Interviewer: The starting design is an 84-residue minibinder: SIEEQIEAYRNILKGIINRLENNEYTDPEFRFFIRFLKKVQRYLEKLEKSGEGSSPQVRQLVRRLRRVVRRVSRLINEAKRRRQ

Its target is a DUF4469 domain-containing protein from Flavobacteriales: MSVYSQTTVEPEFIGECMVLKNDQSTVLLEKHMTQTRSAMNAGMIITGFGSMKSKLQIEGCCSATKLKPGEDIQFIVRAVDNNTDPMAIIKIFEFDSNKKFRRAELASVNSFGTTKTNKLHYLNFSGKKYGQSSYLITLKDKQPGEYGITVTNPNSLDEKSTIIATFSIL

Folding the sequences together gives this model.
């Protein structure tokens, strides 16, 4: 007697993410292509004191995908392959948002070379292989907010651009 | 950690690429980009000499950073030629 499982459904392109609902249906997260920009204050340019910051920004206050913290929150995340620890290549982070924009600081380096990478609050998750090139991610942190998911793509031809999938937790 | 440092440098350099490609910088900013690139290059040399960049995961991060370093170096050289 055989027990049949449902077929796996993977996002079509690297960096795409789907919500996996309890009924096993999927909804593709909206994605944004944005460019990283680095800026420094005038004081740092002239004096050498201060910091250079790397940031990204996407338009709009809020993701169209709104998730409830009282339910399991799972994603299917497409990568180049699924042979690397997902904690090393998938980052889930919270935006600072307002009515018009969602913003995140990726890095800060002061004039002495000391760096800080965690102006982003990275969310904890567990992950396992899913299909041929994807991961099934289960989110552990479920606080209200606006969030982004990025996936490392070693084959990307444009190093300044970032693809971000978005979701909200109510 | 070493991974966090490499990623921070890469993210900063990615944002510098944006400034260089769009010609959105002043002369003092351009000189700072050159100094920062040199700082990252020295850091990479130290990692290579110390062997701290040898694990498979760190090697991959180093490779990605080197790619961005090369692109920033090319953009700076192109900008220097335009200014002559």
């Amino acid at each position: 007697m055989s027990v049949y499982s449902q077929t796996t459904v993977e996002p079509e392109f690297i960096g795409e993410c789907m919500v996996l609902k309890n009924d096993q249906s999927t909804v593709l997260l909206e994605k944004h292509m944005t460019q990283t920009r680095s800026a420094m204050n005038a004081g740092m340019i002239i004096t050498g004191f201060g910091s250079m910051k790397s940031k990204l920004q996407i338009e709009g206050c809020c993701s169209a995908t709104k998730l409830k913290p009282g339910e399991d929150i799972q994603f299917i995340v497409r990568a180049v392959d699924n042979n690397t620890d997902p904690m090393a290549i998938i980052k889930i982070f919270e935006f600072d948002s307002n009515k018009k924009f969602r913003r995140a600081e990726l890095a800060s380096v002061n004039s002495f070379g000391t760096t800080k990478t965690n102006k982003l609050h990275y969310l904890n998750f567990s992950g396992k292989k899913y299909g041929q090139s994807s991961y099934l991610i289960t989110l552990k942190d479920k606080q209200p907010g606006e969030y982004g998911i990025t996936v490392t793509n070693p084959n990307s031809l444009d190093e300044k651009s970032t693809i971000i999938a978005t979701f909200s937790i109510l | 950690s070493i991974e966090e440092q490499i990623e921070a440098y890469r993210n900063i350099l990615k944002g510098i690429i944006n400034r260089l490609e769009n010609n959105e910088y002043t002369d003092p900013e351009f000189r700072f980009f050159i100094r920062f690139l040199k700082k990252v290059q020295r850091y990479l040399e130290k990692l290579e000499k110390s062997g701290e960049g040898s694990s498979p995961q760190v090697r991959q991060l180093v490779r990605r950073l080197r790619r961005v370093v090369r692109r920033v170096s090319r953009l700076i050289n192109e900008a220097k030629r335009r200014r002559q």

How does the binder sit?

Designer: The structures and binding effects here are all computed, not measured. Binder helix 1 lies across the target's strands, with I12 against target M52, A107 and V109. Helix 2 meets a hydrophobic patch around target M40, M44 and I45. Helix 3 reaches a charged loop, where binder R67 pairs with target E159.

Interviewer: What does R19->Y do in helix 1?

Designer: It scores far below the start. Arginine hydrogen-bonds to the backbone of target S38, despite the like charge of target R37 nearby. Losing that bond may matter, but the mutant cannot be placed reliably, so its contacts are unknown.

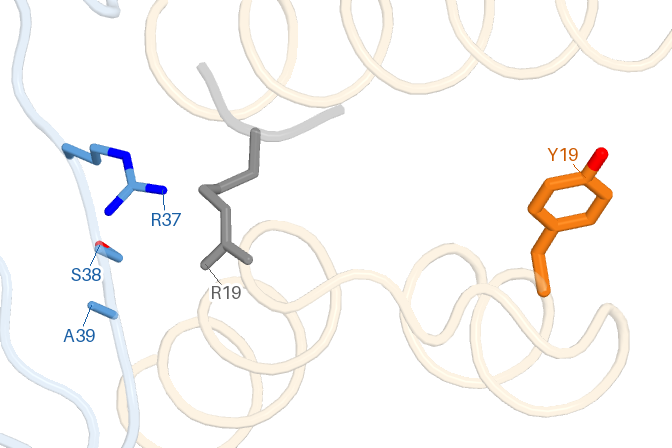
R19->Y overlaid on the starting pose, with the old side chain gray, the new one orange, and target R37, S38 and A39 blue. These views use one predicted model apiece and draw its polar contacts as dashes; the text counts only contacts that most of the models share.

Interviewer: And G15->A, one turn earlier?

Designer: This mutant scores far above the start and becomes the working design. Glycine only grazes target T36, R37 and S38, whereas alanine rests against target S38 and S54. Binder R19 and T26 also gain hydrogen bonds, although I12 loses one. The methyl group probably fills a small gap, and alanine generally favors a helix more than glycine does.

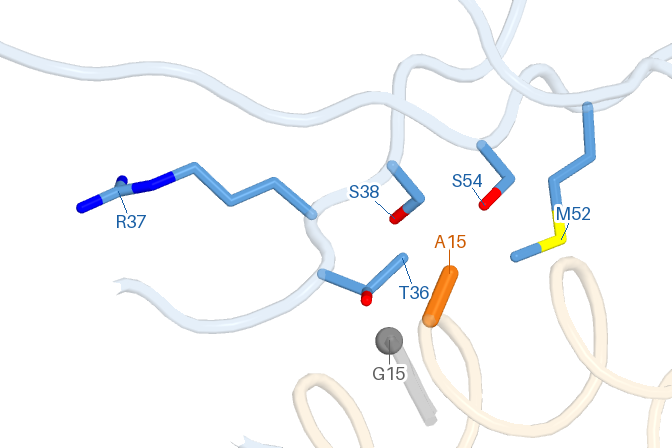
G15->A with target T36, R37, S38, M52 and S54.

Interviewer: What about K14->N next door?

Designer: It scores level with the working design, so lysine stays. Both residues lie against target T36, E159 and K160. Asparagine adds hydrogen bonds to the backbone of the last two, but these may merely replace bonds to water.

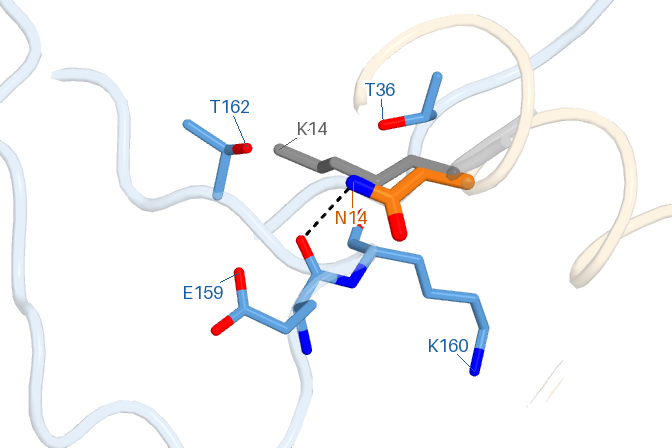
K14->N with target T36, E159, K160 and T162.

Interviewer: How does N11->I fare, also in helix 1?

Designer: It underperforms the working design in silico. Asparagine touches target L106 and has a backbone hydrogen bond with target S54. Isoleucine trades that bond for contact with target A107, while binder I12, K14 and A15 each lose a contact. Its branched shape may unsettle the helix's seating.

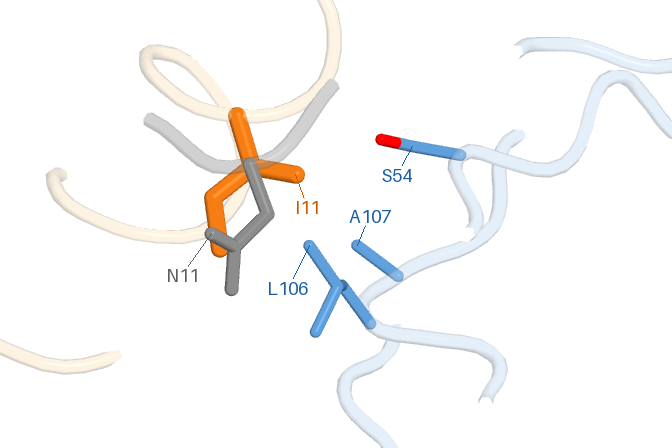
N11->I with target S54, L106 and A107.

Interviewer: What happens with Q60->G in helix 3?

Designer: Predicted binding is essentially unchanged, and the edit is not kept. Glutamine leans on target P154 and glycine makes no lasting contact, so that touch seems dispensable.

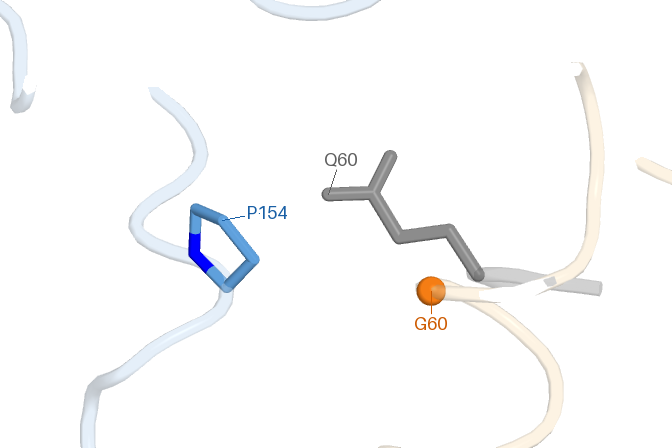
Q60->G with target P154.

Interviewer: And E29->T in helix 2?

Designer: The mutant outperforms the working design in silico, so this edit is carried forward alongside G15->A. Threonine meets the same target residues as glutamate: M40, M44 and I45. A compact, uncharged side chain plausibly suits this greasy patch better than a carboxylate, which is costly to shield from water.

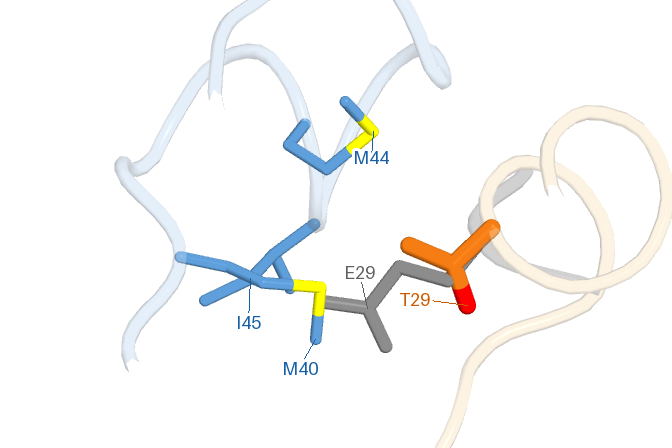
E29->T with target M40, M44 and I45.

Interviewer: What does T29->M do at that same position?

Designer: The two score about alike, and threonine remains. Methionine keeps contact with target M40 and I45 but not M44. The tie fits the idea that shedding the charge matters more than threonine's hydroxyl does.

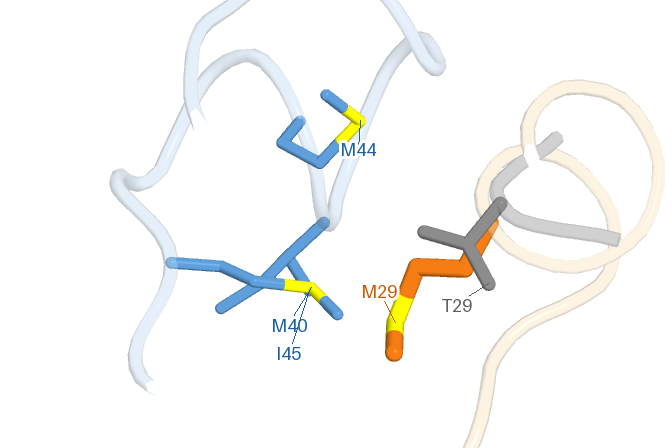
T29->M with target M40, M44 and I45.

Interviewer: How about R71->A in helix 3?

Designer: It matches the working design in silico and is set aside. Arginine sits near target K160, another positive charge, while alanine has no stable contact. Any repulsion relieved appears minor.

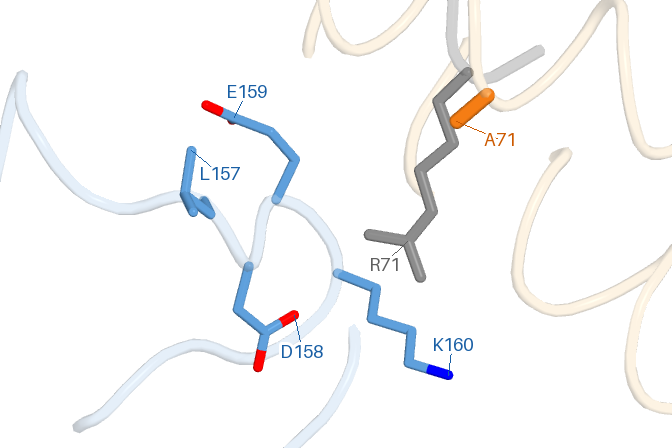
R71->A with target L157, D158, E159 and K160.

Interviewer: And R10->N in helix 1?

Designer: Expected binding hardly moves, so arginine stays. It only brushes target E159, and asparagine finds no steady partner. Binder N18 gains contacts with target T36 and K160, without evident benefit.

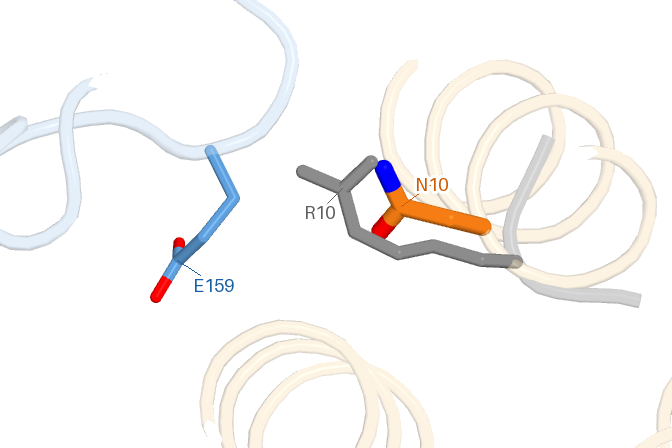
R10->N with target E159.

Interviewer: What comes of N18->E, further along that helix?

Designer: It is expected to be a weaker binder than the working design. Asparagine hydrogen-bonds to target Q35. Glutamate instead lies against target R37 and bonds to target S38, while binder R19 loses its bond to that serine's backbone. The new side chain may be competing with its neighbor.

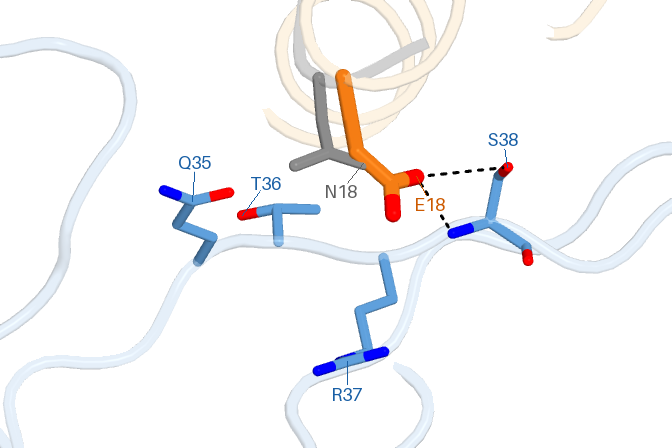
N18->E with target Q35, T36, R37 and S38.

Interviewer: Back in helix 2, what about T29->F?

Designer: This one scores below the working design. Phenylalanine keeps target M40 and M44 but exchanges target I45 for M52, which binder I16 stops touching. Since flexible methionine is tolerated at this position, the rigid ring probably crowds its surroundings. Being hydrophobic is not enough.

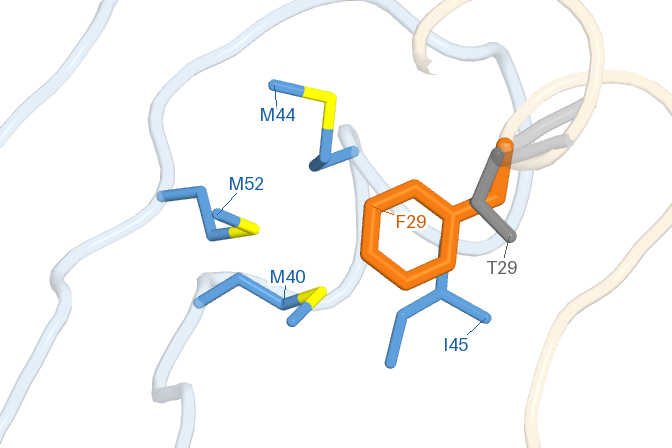
T29->F with target M40, M44, I45 and M52.

Interviewer: And E24->N, in the loop after helix 1?

Designer: It scores on a par with the working design and is not adopted. Glutamate scarcely reaches target M40, and asparagine holds no contact. Binder T29 swaps its packing against target M44 and I45 for a hydrogen bond to the M44 backbone, with no apparent net effect.

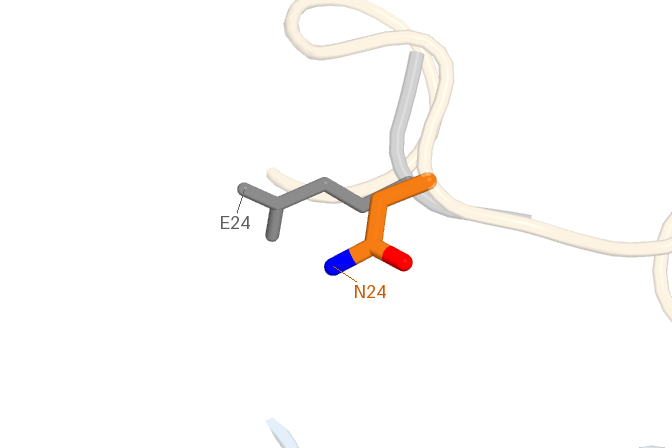
E24->N, with no target residue close enough to be drawn.

Interviewer: What does E7->K do, early in helix 1?

Designer: It underperforms the working design in silico by a wide margin. Glutamate has no persistent target contact, and the mutant has no dependable pose, so contacts don't explain the drop. Repulsion from nearby target K91 and K119 is one possibility.

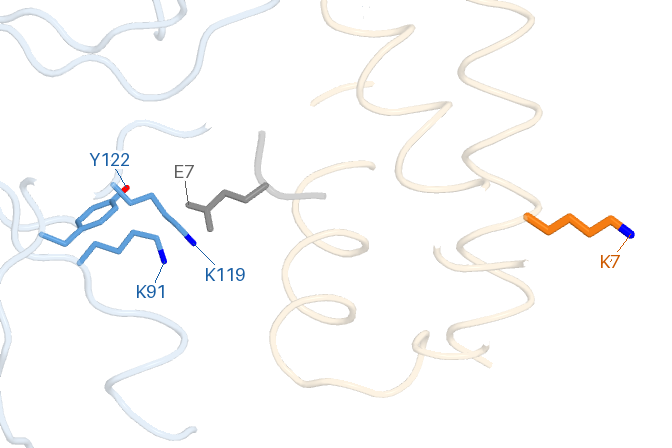
E7->K overlaid on the working design's pose, with target K91, K119 and Y122.

Interviewer: And R10->E, a turn further on?

Designer: There is no real change in predicted binding, and arginine is retained. Its faint contact with target E159 disappears, and glutamate makes none that lasts. Binder E7 gains a salt bridge with target K91. With positive, neutral and negative residues faring alike, position 10 seems indifferent to charge.

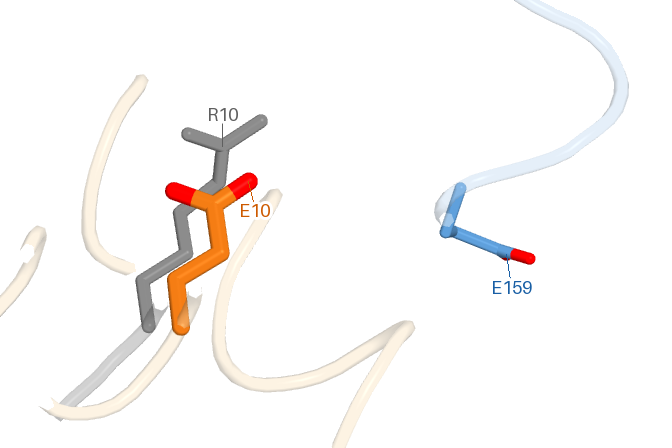
R10->E with target E159.

Interviewer: How does F32->V fare in helix 2?

Designer: A much weaker binder than the working design is expected. Phenylalanine spans target M44, V109 and S111. Valine keeps target M44 and touches G48, but reaches neither of the others. The large ring likely ties the target's helical patch to the neighboring strand, a distance valine cannot cover.

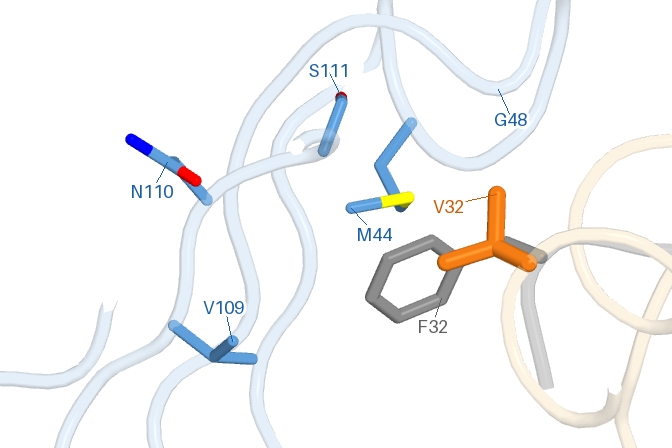
F32->V with target M44, G48, V109, N110 and S111.

Interviewer: What about R71->Y in helix 3?

Designer: It scores far below the working design. Arginine lies near target K160, but the tyrosine mutant yields no trustworthy placement to compare. Because alanine is tolerated, losing arginine is an unlikely cause. The ring may fit poorly beside this charged loop.

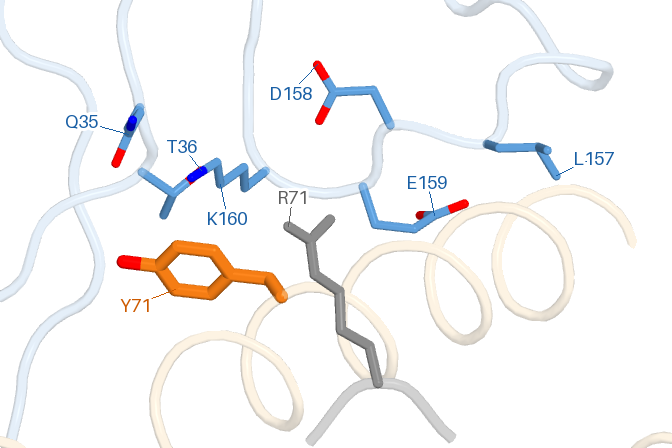
R71->Y overlaid on the working design's pose, with target Q35, T36 and L157 through K160.

Interviewer: And P28->Y, near the start of helix 2?

Designer: In silico, it underperforms the working design. Proline sits against target I46 and T47, and tyrosine adds target G48. However, binder R35 loses its hydrogen bond to the backbone of that glycine, as binder R19 does with target S38. The added bulk may displace useful interactions.

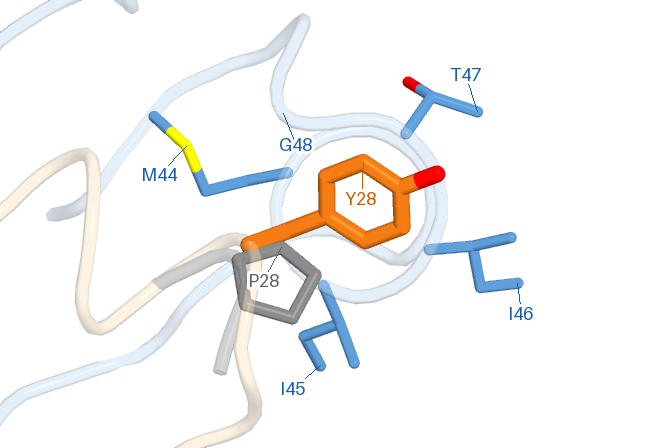
P28->Y with target M44, I45, I46, T47 and G48.

Interviewer: Which design comes out best overall?

Designer: The one carrying G15->A + E29->T, which scores far above the start and has a confidently predicted interface: SIEEQIEAYRNILKAIINRLENNEYTDPTFRFFIRFLKKVQRYLEKLEKSGEGSSPQVRQLVRRLRRVVRRVSRLINEAKRRRQ

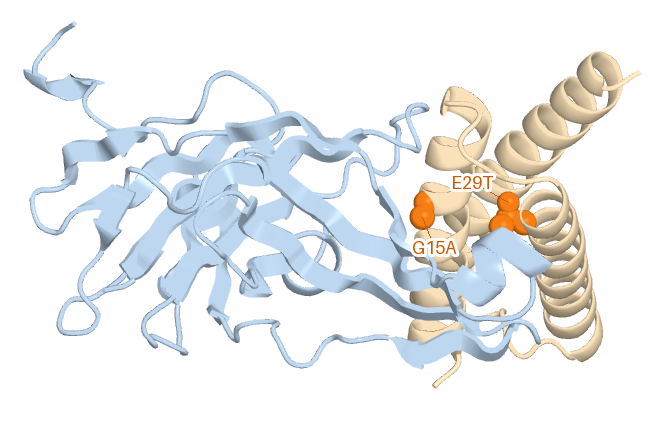
The final complex, with the target pale blue, the binder pale orange and the side chains from G15->A + E29->T as orange spheres.

Interviewer: So what does this target want from a binder?

Designer: The predictions favor a close fit of helix 1 against the strands, with alanine at binder position 15 and hydrogen bonding from N11, N18 and R19. On helix 2 they favor the large ring of F32, proline over tyrosine at 28, and uncharged threonine or methionine at 29. Binder I12, F36 and R67 also contact the target in the model, though no mutant tests them.

Binder positions 10, 14, 24 and 60 tolerate the substitutions tried. The predictions argue against tyrosine at 19 or 71, phenylalanine at 29, isoleucine at 11, glutamate at 18, lysine at 7, and shrinking 32 to valine. They favor modest edits that fill a gap or remove charge from the hydrophobic patch while leaving the neighboring contacts largely intact.